How can a nanobody grip a surface that mixes greasy side chains, charged groups and exposed backbone? Oily patches favor burial, but polar groups need partners to replace the water they lose. That is the problem posed by this GyrI-like small molecule binding domain-containing protein. Every structure and binding outcome here is computed, not measured.

Target: MTQEKTETDICCPEFDPTPWNKKIFNWKNKKFIKDNVFTFFYMPVNFAKVLGRMNKKMEAAQTESPDWMCLAEHTSGWNMDIYLAVDKEIPDAQNLEMNGDFASKVYEGSFKEIGNWGKDFASWCEKNNYKPAKTYLWYTTCPKCAKKYGKNYVVYVAEIEKA

Starting nanobody: QVQLVESGGGLVQAGGSLTLSCVASGRSLGNYEIGWFRQAPGKEREFVAAIMWRNGSTNYADSVKGRFTISRDDAKNTVYLQMNSLKPEETAVYYCAAWFLGGFGLTDRSASYWGQGTQVTVSS

Folding the sequences together gives this model.
Amino acid sequence: MTQEKTETDICCPEFDPTPWNKKIFNWKNKKFIKDNVFTFFYMPVNFAKVLGRMNKKMEAAQTESPDWMCLAEHTSGWNMDIYLAVDKEIPDAQNLEMNGDFASKVYEGSFKEIGNWGKDFASWCEKNNYKPAKTYLWYTTCPKCAKKYGKNYVVYVAEIEKA
Amino acid sequence: QVQLVESGGGLVQAGGSLTLSCVASGRSLGNYEIGWFRQAPGKEREFVAAIMWRNGSTNYADSVKGRFTISRDDAKNTVYLQMNSLKPEETAVYYCAAWFLGGFGLTDRSASYWGQGTQVTVSS
């Protein structure tokens, strides 16, 4: 009876890698809201808290995040900017749009592999003659949900220039 | 892929200064943090300093803060490490390294590319 799903129980939906693994796509005016996360030497500290305040803004605007896509850009060892996809502009939020061609590739496993994943992503882009410009990480799964699902996925999403 | 070539190593007296250079060649340097590790004889590699190519953000090991300065020159695709007030214990092979998007903490395991190394010897 009290076991029914609530809004707070969906903070980390199960990720489907199929639409994002080794994909090229084009965005025209894809909408995001921006916030920032404190990192301790690249390790996110208050990620859930920041997502919570962003979700409150989306709830107030009666909207949801397409694909639950949250792109991250590490700007220093102490800060990570995040961009949460939205389907409309949200009052009282930092709104932005992304445009252009993008490439994505999905990785599954432990964050110990992050160096190998970066090298593989760069190699995959080179092999396919993609020139990755600004590149984002999409952390799809919080630690609690990763344990529940038995999987952890990270998606590399890069703006690309064709050669 | 990124190729890294170090230069500028050599012999210097304690208290002296030396500038290391790392020329980076490759695509999309803007996705990399580039910097330096060092390995003294019989010791593990240790992080020294790094700079994010896109925004110039820097990180330094505590042991070198205030004495070393890392910088970059976009036109030459080069990262510099200015080392001042050198100590004998800083004798080591210095390696340029590149981390894709910071490599989740600038560790030796998370580096994507390495240079060949350049010897720095600080005499007492």

Numbering is sequential along each chain, not by an antibody scheme. Each trial makes one substitution in the binder and is compared with the parent, the best design so far.

Q: Is predicted binding lower or higher after changing arginine 54 to tyrosine in CDR2?

A: Much lower. Arg54 rests against target Lys134, whereas the variant finds no reliable pose. A rigid ring may fit poorly where a long, flexible chain lies.

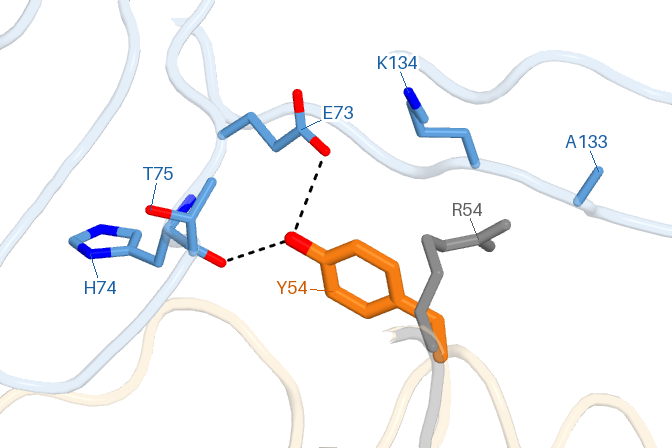
Arginine 54 to tyrosine near target Ala133 and Lys134, with the old side chain gray, the new orange and the target blue. Dashes in these pictures mark polar contacts in a single prediction; only those that persist from model to model count as bonds in the text.

Q: I'm curious: does asparagine 31 to threonine, in CDR1, hold the target more firmly in the model?

A: No, less firmly. Asn31 hydrogen-bonds to the backbone of target Pro132, Ala133 and Thr135, and to the Thr135 side chain. The variant's placement is uncertain; threonine probably cannot reproduce the amide's network.

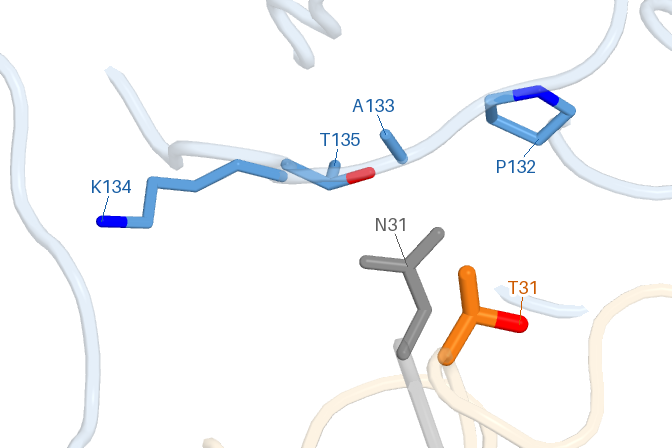
Asparagine 31 to threonine beside target Pro132, Ala133 and Thr135.

Q: Is the glutamate 33 to aspartate variant, in CDR1, predicted to bind less well?

A: Yes, far less well. Glu33 hydrogen-bonds to target Tyr42, and the variant has no convincing pose. Aspartate keeps the charge but is one carbon shorter, so reach probably matters.

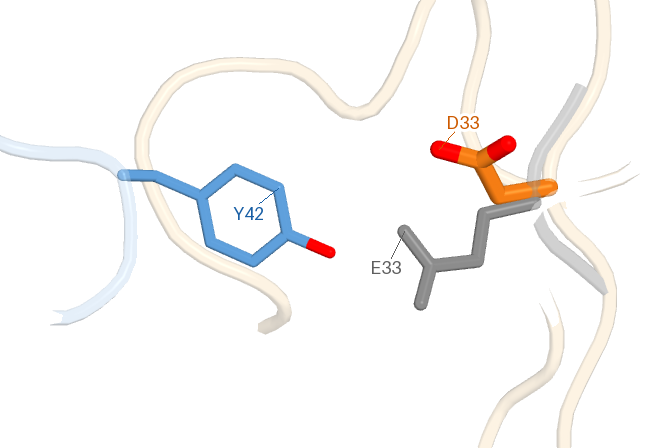
Glutamate 33 to aspartate, superimposed near target Tyr42.

Q: Does glycine 103 to alanine, in CDR3, impair predicted binding?

A: No, it improves it. Gly103 only grazes target Ile114, while Ala103 packs against target His74. Binder Glu33 and Ser57 also gain packing on target Tyr42 and Ser76, respectively. The methyl may fill a small gap and steady the loop. This variant becomes the parent.

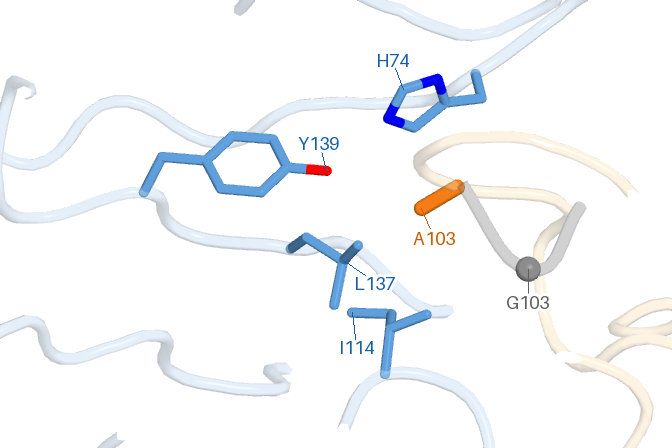
Glycine 103 to alanine, superimposed near target His74 and Ile114.

Q: What would you expect from serine 110 to glycine, in CDR3?

A: Expect much weaker binding, with no dependable pose. Ser110 only brushes target Ile114 and Gly115, so its contacts do not explain the loss.

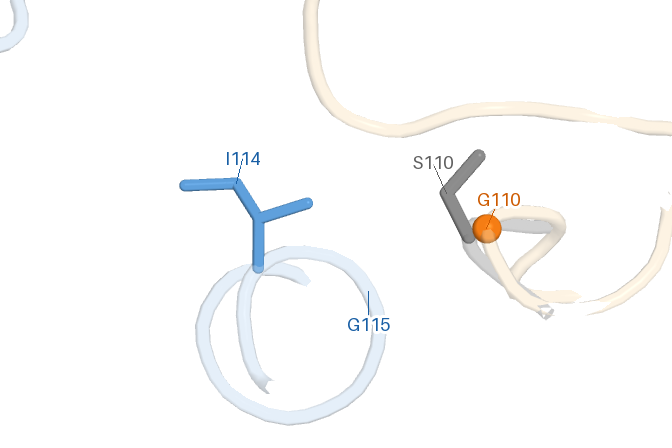
Serine 110 to glycine, superimposed near target Ile114 and Gly115.

Q: Is modelled binding lower or higher after changing asparagine 59 to phenylalanine in CDR2?

A: Far lower. Asn59 lies against target Phe41. Pairing two rings sounds attractive, but the variant cannot be placed reliably, perhaps because the space suits something smaller and polar.

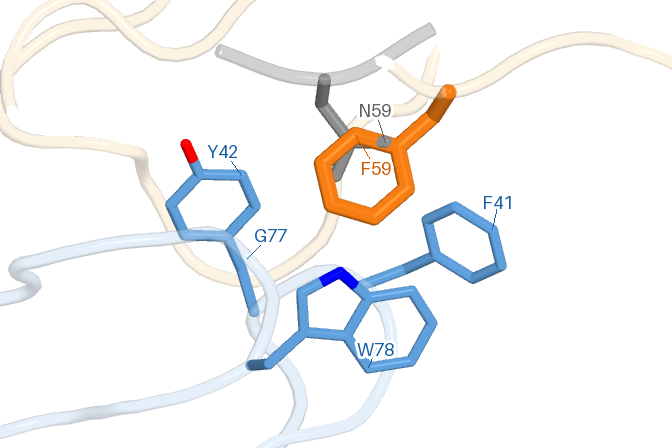
Asparagine 59 to phenylalanine near target Phe41 and Trp78.

Q: Does phenylalanine 100 to asparagine, in CDR3, give a firmer predicted hold?

A: No, a far weaker one. Phe100 packs against target Gly118, Phe121, Thr135 and Tyr156, while the variant has no clear pose. A small amide probably cannot cover this broad, partly aromatic patch.

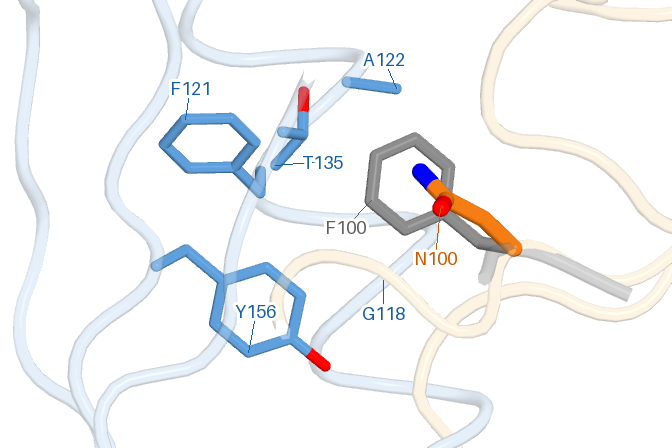
Phenylalanine 100 to asparagine, superimposed near target Phe121, Thr135 and Tyr156.

Q: Does the serine 57 to tryptophan variant, in CDR2, bind less well in the prediction?

A: Yes, much less well. Ser57 touches target Ser76, and Trp57 adds target Tyr42 and Gly77. But binder Met52 loses Tyr42, binder Asn59 loses target Phe41, and binder Arg27 nears the like-charged target Lys131. The large ring seems to gain contacts at its neighbors' expense.

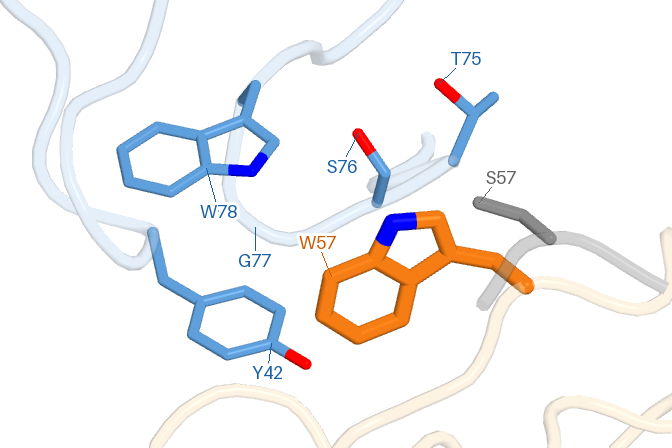
Serine 57 to tryptophan beside target Tyr42, Ser76 and Gly77.

Q: Does serine 110 to aspartate impair computed binding?

A: Yes, severely. Serine's light touch on the target helix at Ile114 and Gly115 gives way to an uncertain pose. Since glycine also fares badly, charge alone is an unlikely explanation; serine may support the loop's shape.

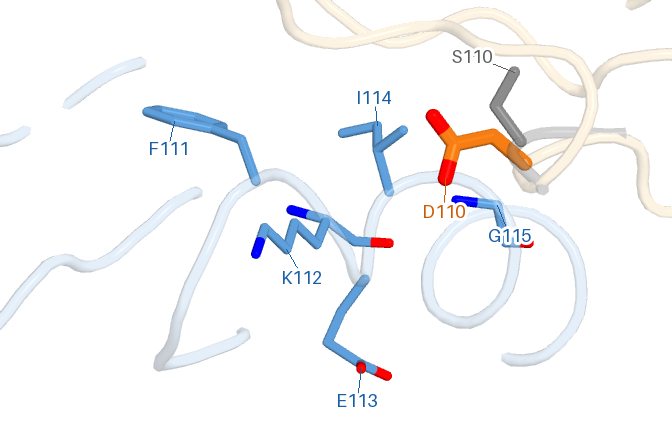
Serine 110 to aspartate, superimposed near target Glu113, Ile114 and Gly115.

Q: What would you expect from arginine 109 to glycine, in CDR3?

A: Expect far weaker binding. Arg109 sits near target Lys112, so removing its positive charge might seem helpful, yet no trustworthy pose emerges. The contacts do not account for this.

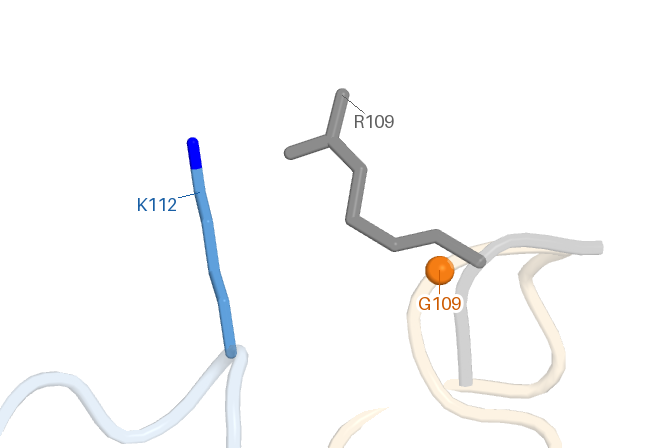
Arginine 109 to glycine near target Lys112.

Q: Is predicted binding lower or higher after changing arginine 109 to tyrosine?

A: Much lower. Tyrosine removes the like charge near target Lys112 while keeping bulk, but the pose is again unresolved. Arginine may have a structural role in the binder that neither replacement fills.

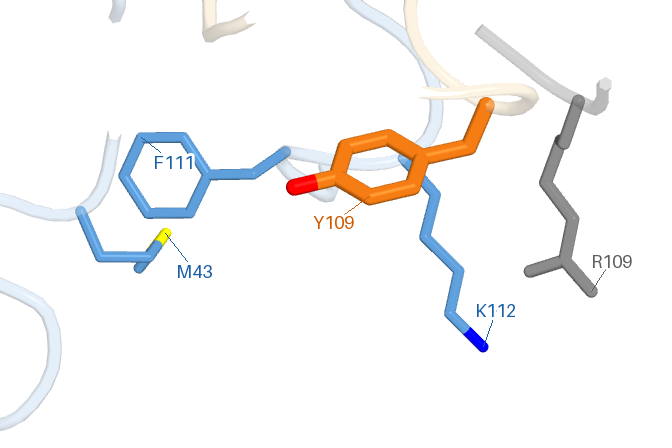
Arginine 109 to tyrosine near target Phe111 and Lys112.

Q: Would glycine 105 to phenylalanine, in CDR3, leave the modelled target more firmly bound?

A: No, far less firmly. Gly105 skims target Phe41, Tyr42 and Met43, and the variant has no settled position. There may be no room for a ring, or the loop may need glycine's backbone freedom.

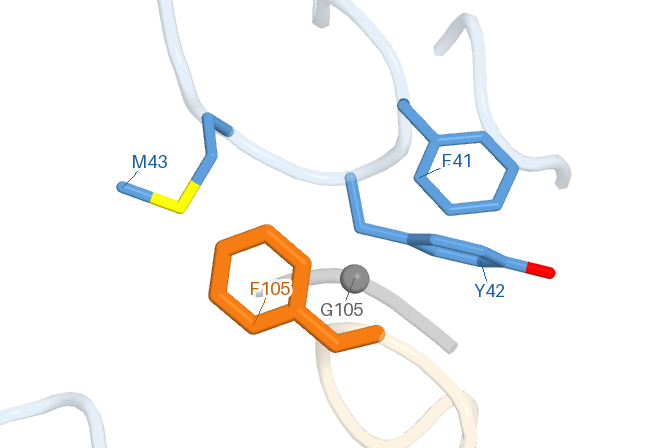
Glycine 105 to phenylalanine beside target Phe41, Tyr42 and Met43.

Q: Is the arginine 54 to aspartate variant predicted to bind less well?

A: Yes, by a wide margin. Aspartate could in principle attract target Lys134, but no credible pose replaces arginine's packing there. Together with the tyrosine trial, this suggests that a long, flexible chain matters more than an opposite charge.

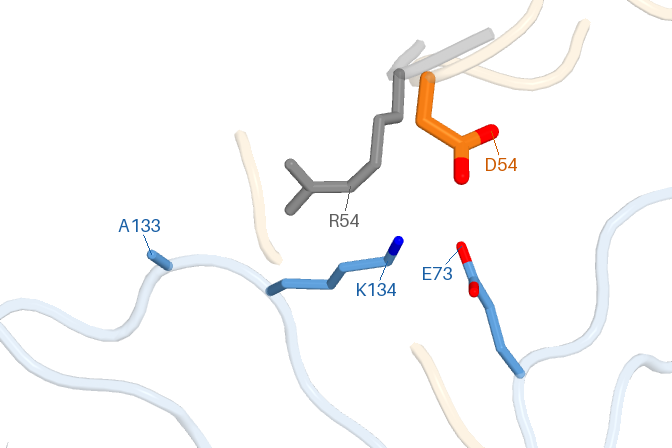
Arginine 54 to aspartate, superimposed near target Glu73 and Lys134.

Q: Does leucine 101 to phenylalanine, in CDR3, impair predicted binding?

A: Yes, greatly. Leu101 nestles against target Thr135 and Leu137, whereas the variant cannot be positioned with confidence. Both side chains are hydrophobic, so the ring's size or flatness is the likely problem.

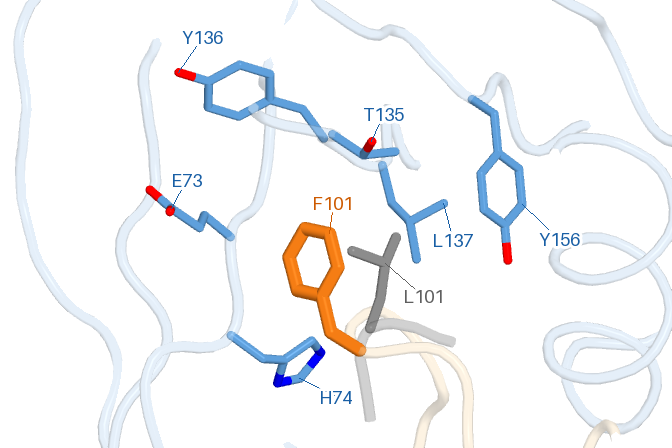
Leucine 101 to phenylalanine near target Thr135 and Leu137.

Q: What would you expect from leucine 106 to proline, in CDR3?

A: Expect much weaker binding. Pro106 keeps leucine's contact with target Tyr42 and adds Phe41. However, binder Leu101 loses target Thr135 and Leu137, and binder Ala103 loses target His74. Proline's constrained backbone probably reshapes the loop.

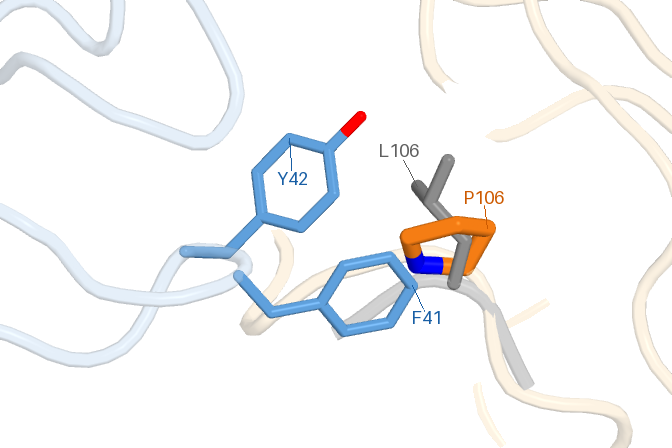
Leucine 106 to proline beside target Phe41 and Tyr42.

Q: Is computed binding lower or higher after changing phenylalanine 100 to tyrosine?

A: Higher. Tyr100 keeps the ring's contacts with target Gly118, Phe121, Thr135 and Tyr156, adds Ala122, and hydrogen-bonds to Thr135. Binder Arg27 gains a salt bridge with target Glu126, and binder Met52 reaches target His74, although binder Ser28 and Ser112 lose hydrogen bonds to the target backbone. Unlike asparagine, tyrosine adds polarity while preserving the ring, which may explain the gain. This variant becomes the parent.

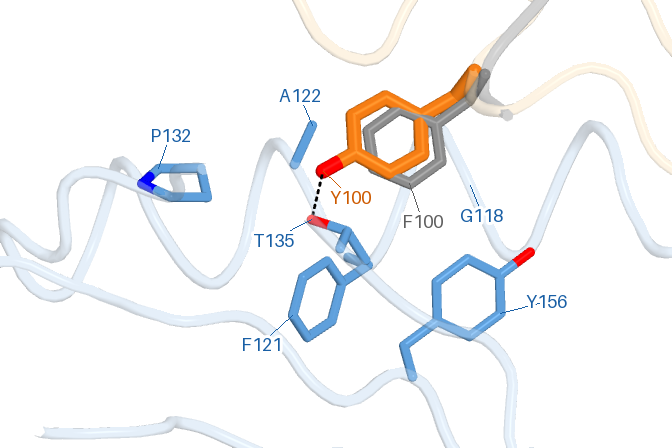
Phenylalanine 100 to tyrosine among target Phe121, Ala122, Thr135 and Tyr156.

Q: I'm curious: with Tyr100 in place, does serine 110 to glycine give a firmer predicted hold?

A: No, a weaker one, though the drop is smaller than before. Gly110 grazes target Ile114 and Gly115 just as serine does. Binder Ser28 regains its hydrogen bond and binder Ala103 packs on Ile114, but binder Met52, Tyr100 and Phe104 lose target Tyr42, Ala122 and Pro44, respectively, and binder Arg109 nears target Lys112. These scattered shifts fit the idea that serine steadies the loop.

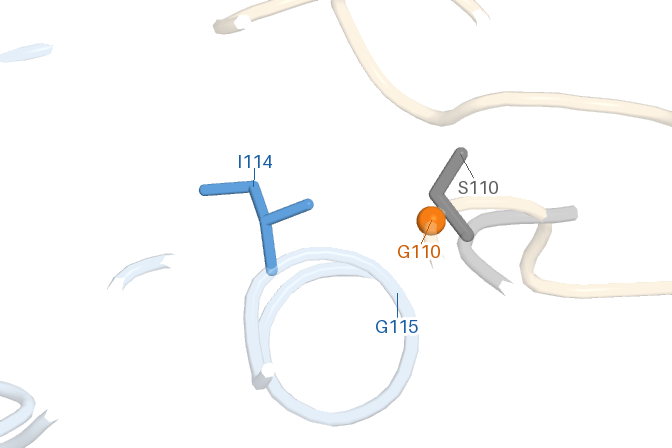
Serine 110 to glycine near target Ile114 and Gly115.

The best design overall carries glycine 103 to alanine and phenylalanine 100 to tyrosine. It is predicted to bind far better than the starting nanobody, with moderate confidence in the modelled interface.

Final nanobody: QVQLVESGGGLVQAGGSLTLSCVASGRSLGNYEIGWFRQAPGKEREFVAAIMWRNGSTNYADSVKGRFTISRDDAKNTVYLQMNSLKPEETAVYYCAAWYLGAFGLTDRSASYWGQGTQVTVSS

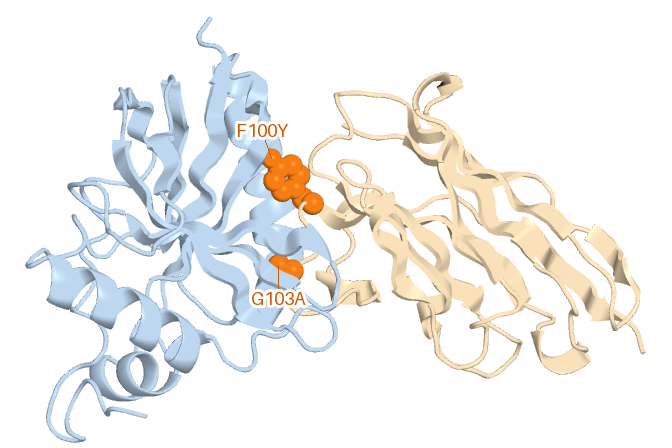
The final complex, with the target pale blue, the binder pale orange and the changed side chains as orange spheres.

What does this target want from a binder? In CDR3, the predictions favor an aromatic ring at 100, ideally tyrosine, which both packs near target Phe121 and hydrogen-bonds to Thr135. They favor leucine at 101 against target Leu137, alanine at 103 against His74, and leucine at 106 against Phe41 and Tyr42. Binder Phe104, never varied, covers target Met43, Pro44, Phe111 and Tyr139.

In the other loops, they favor the amide of Asn31 along the target strand at Ala133 and Thr135, the reach of Glu33 toward target Tyr42, the long chain of Arg54 on target Lys134, and compact polar residues at 57 and 59. Binder Met52, also never varied, packs on target Tyr42 and His74 through Ser76.

They disfavor new rings at binder positions 54, 57, 59, 101 and 105, proline at 106, and the replacements tried for Arg109 and Ser110, despite how little those two touch the target. Above all, the predictions favor small additions that preserve the existing fit.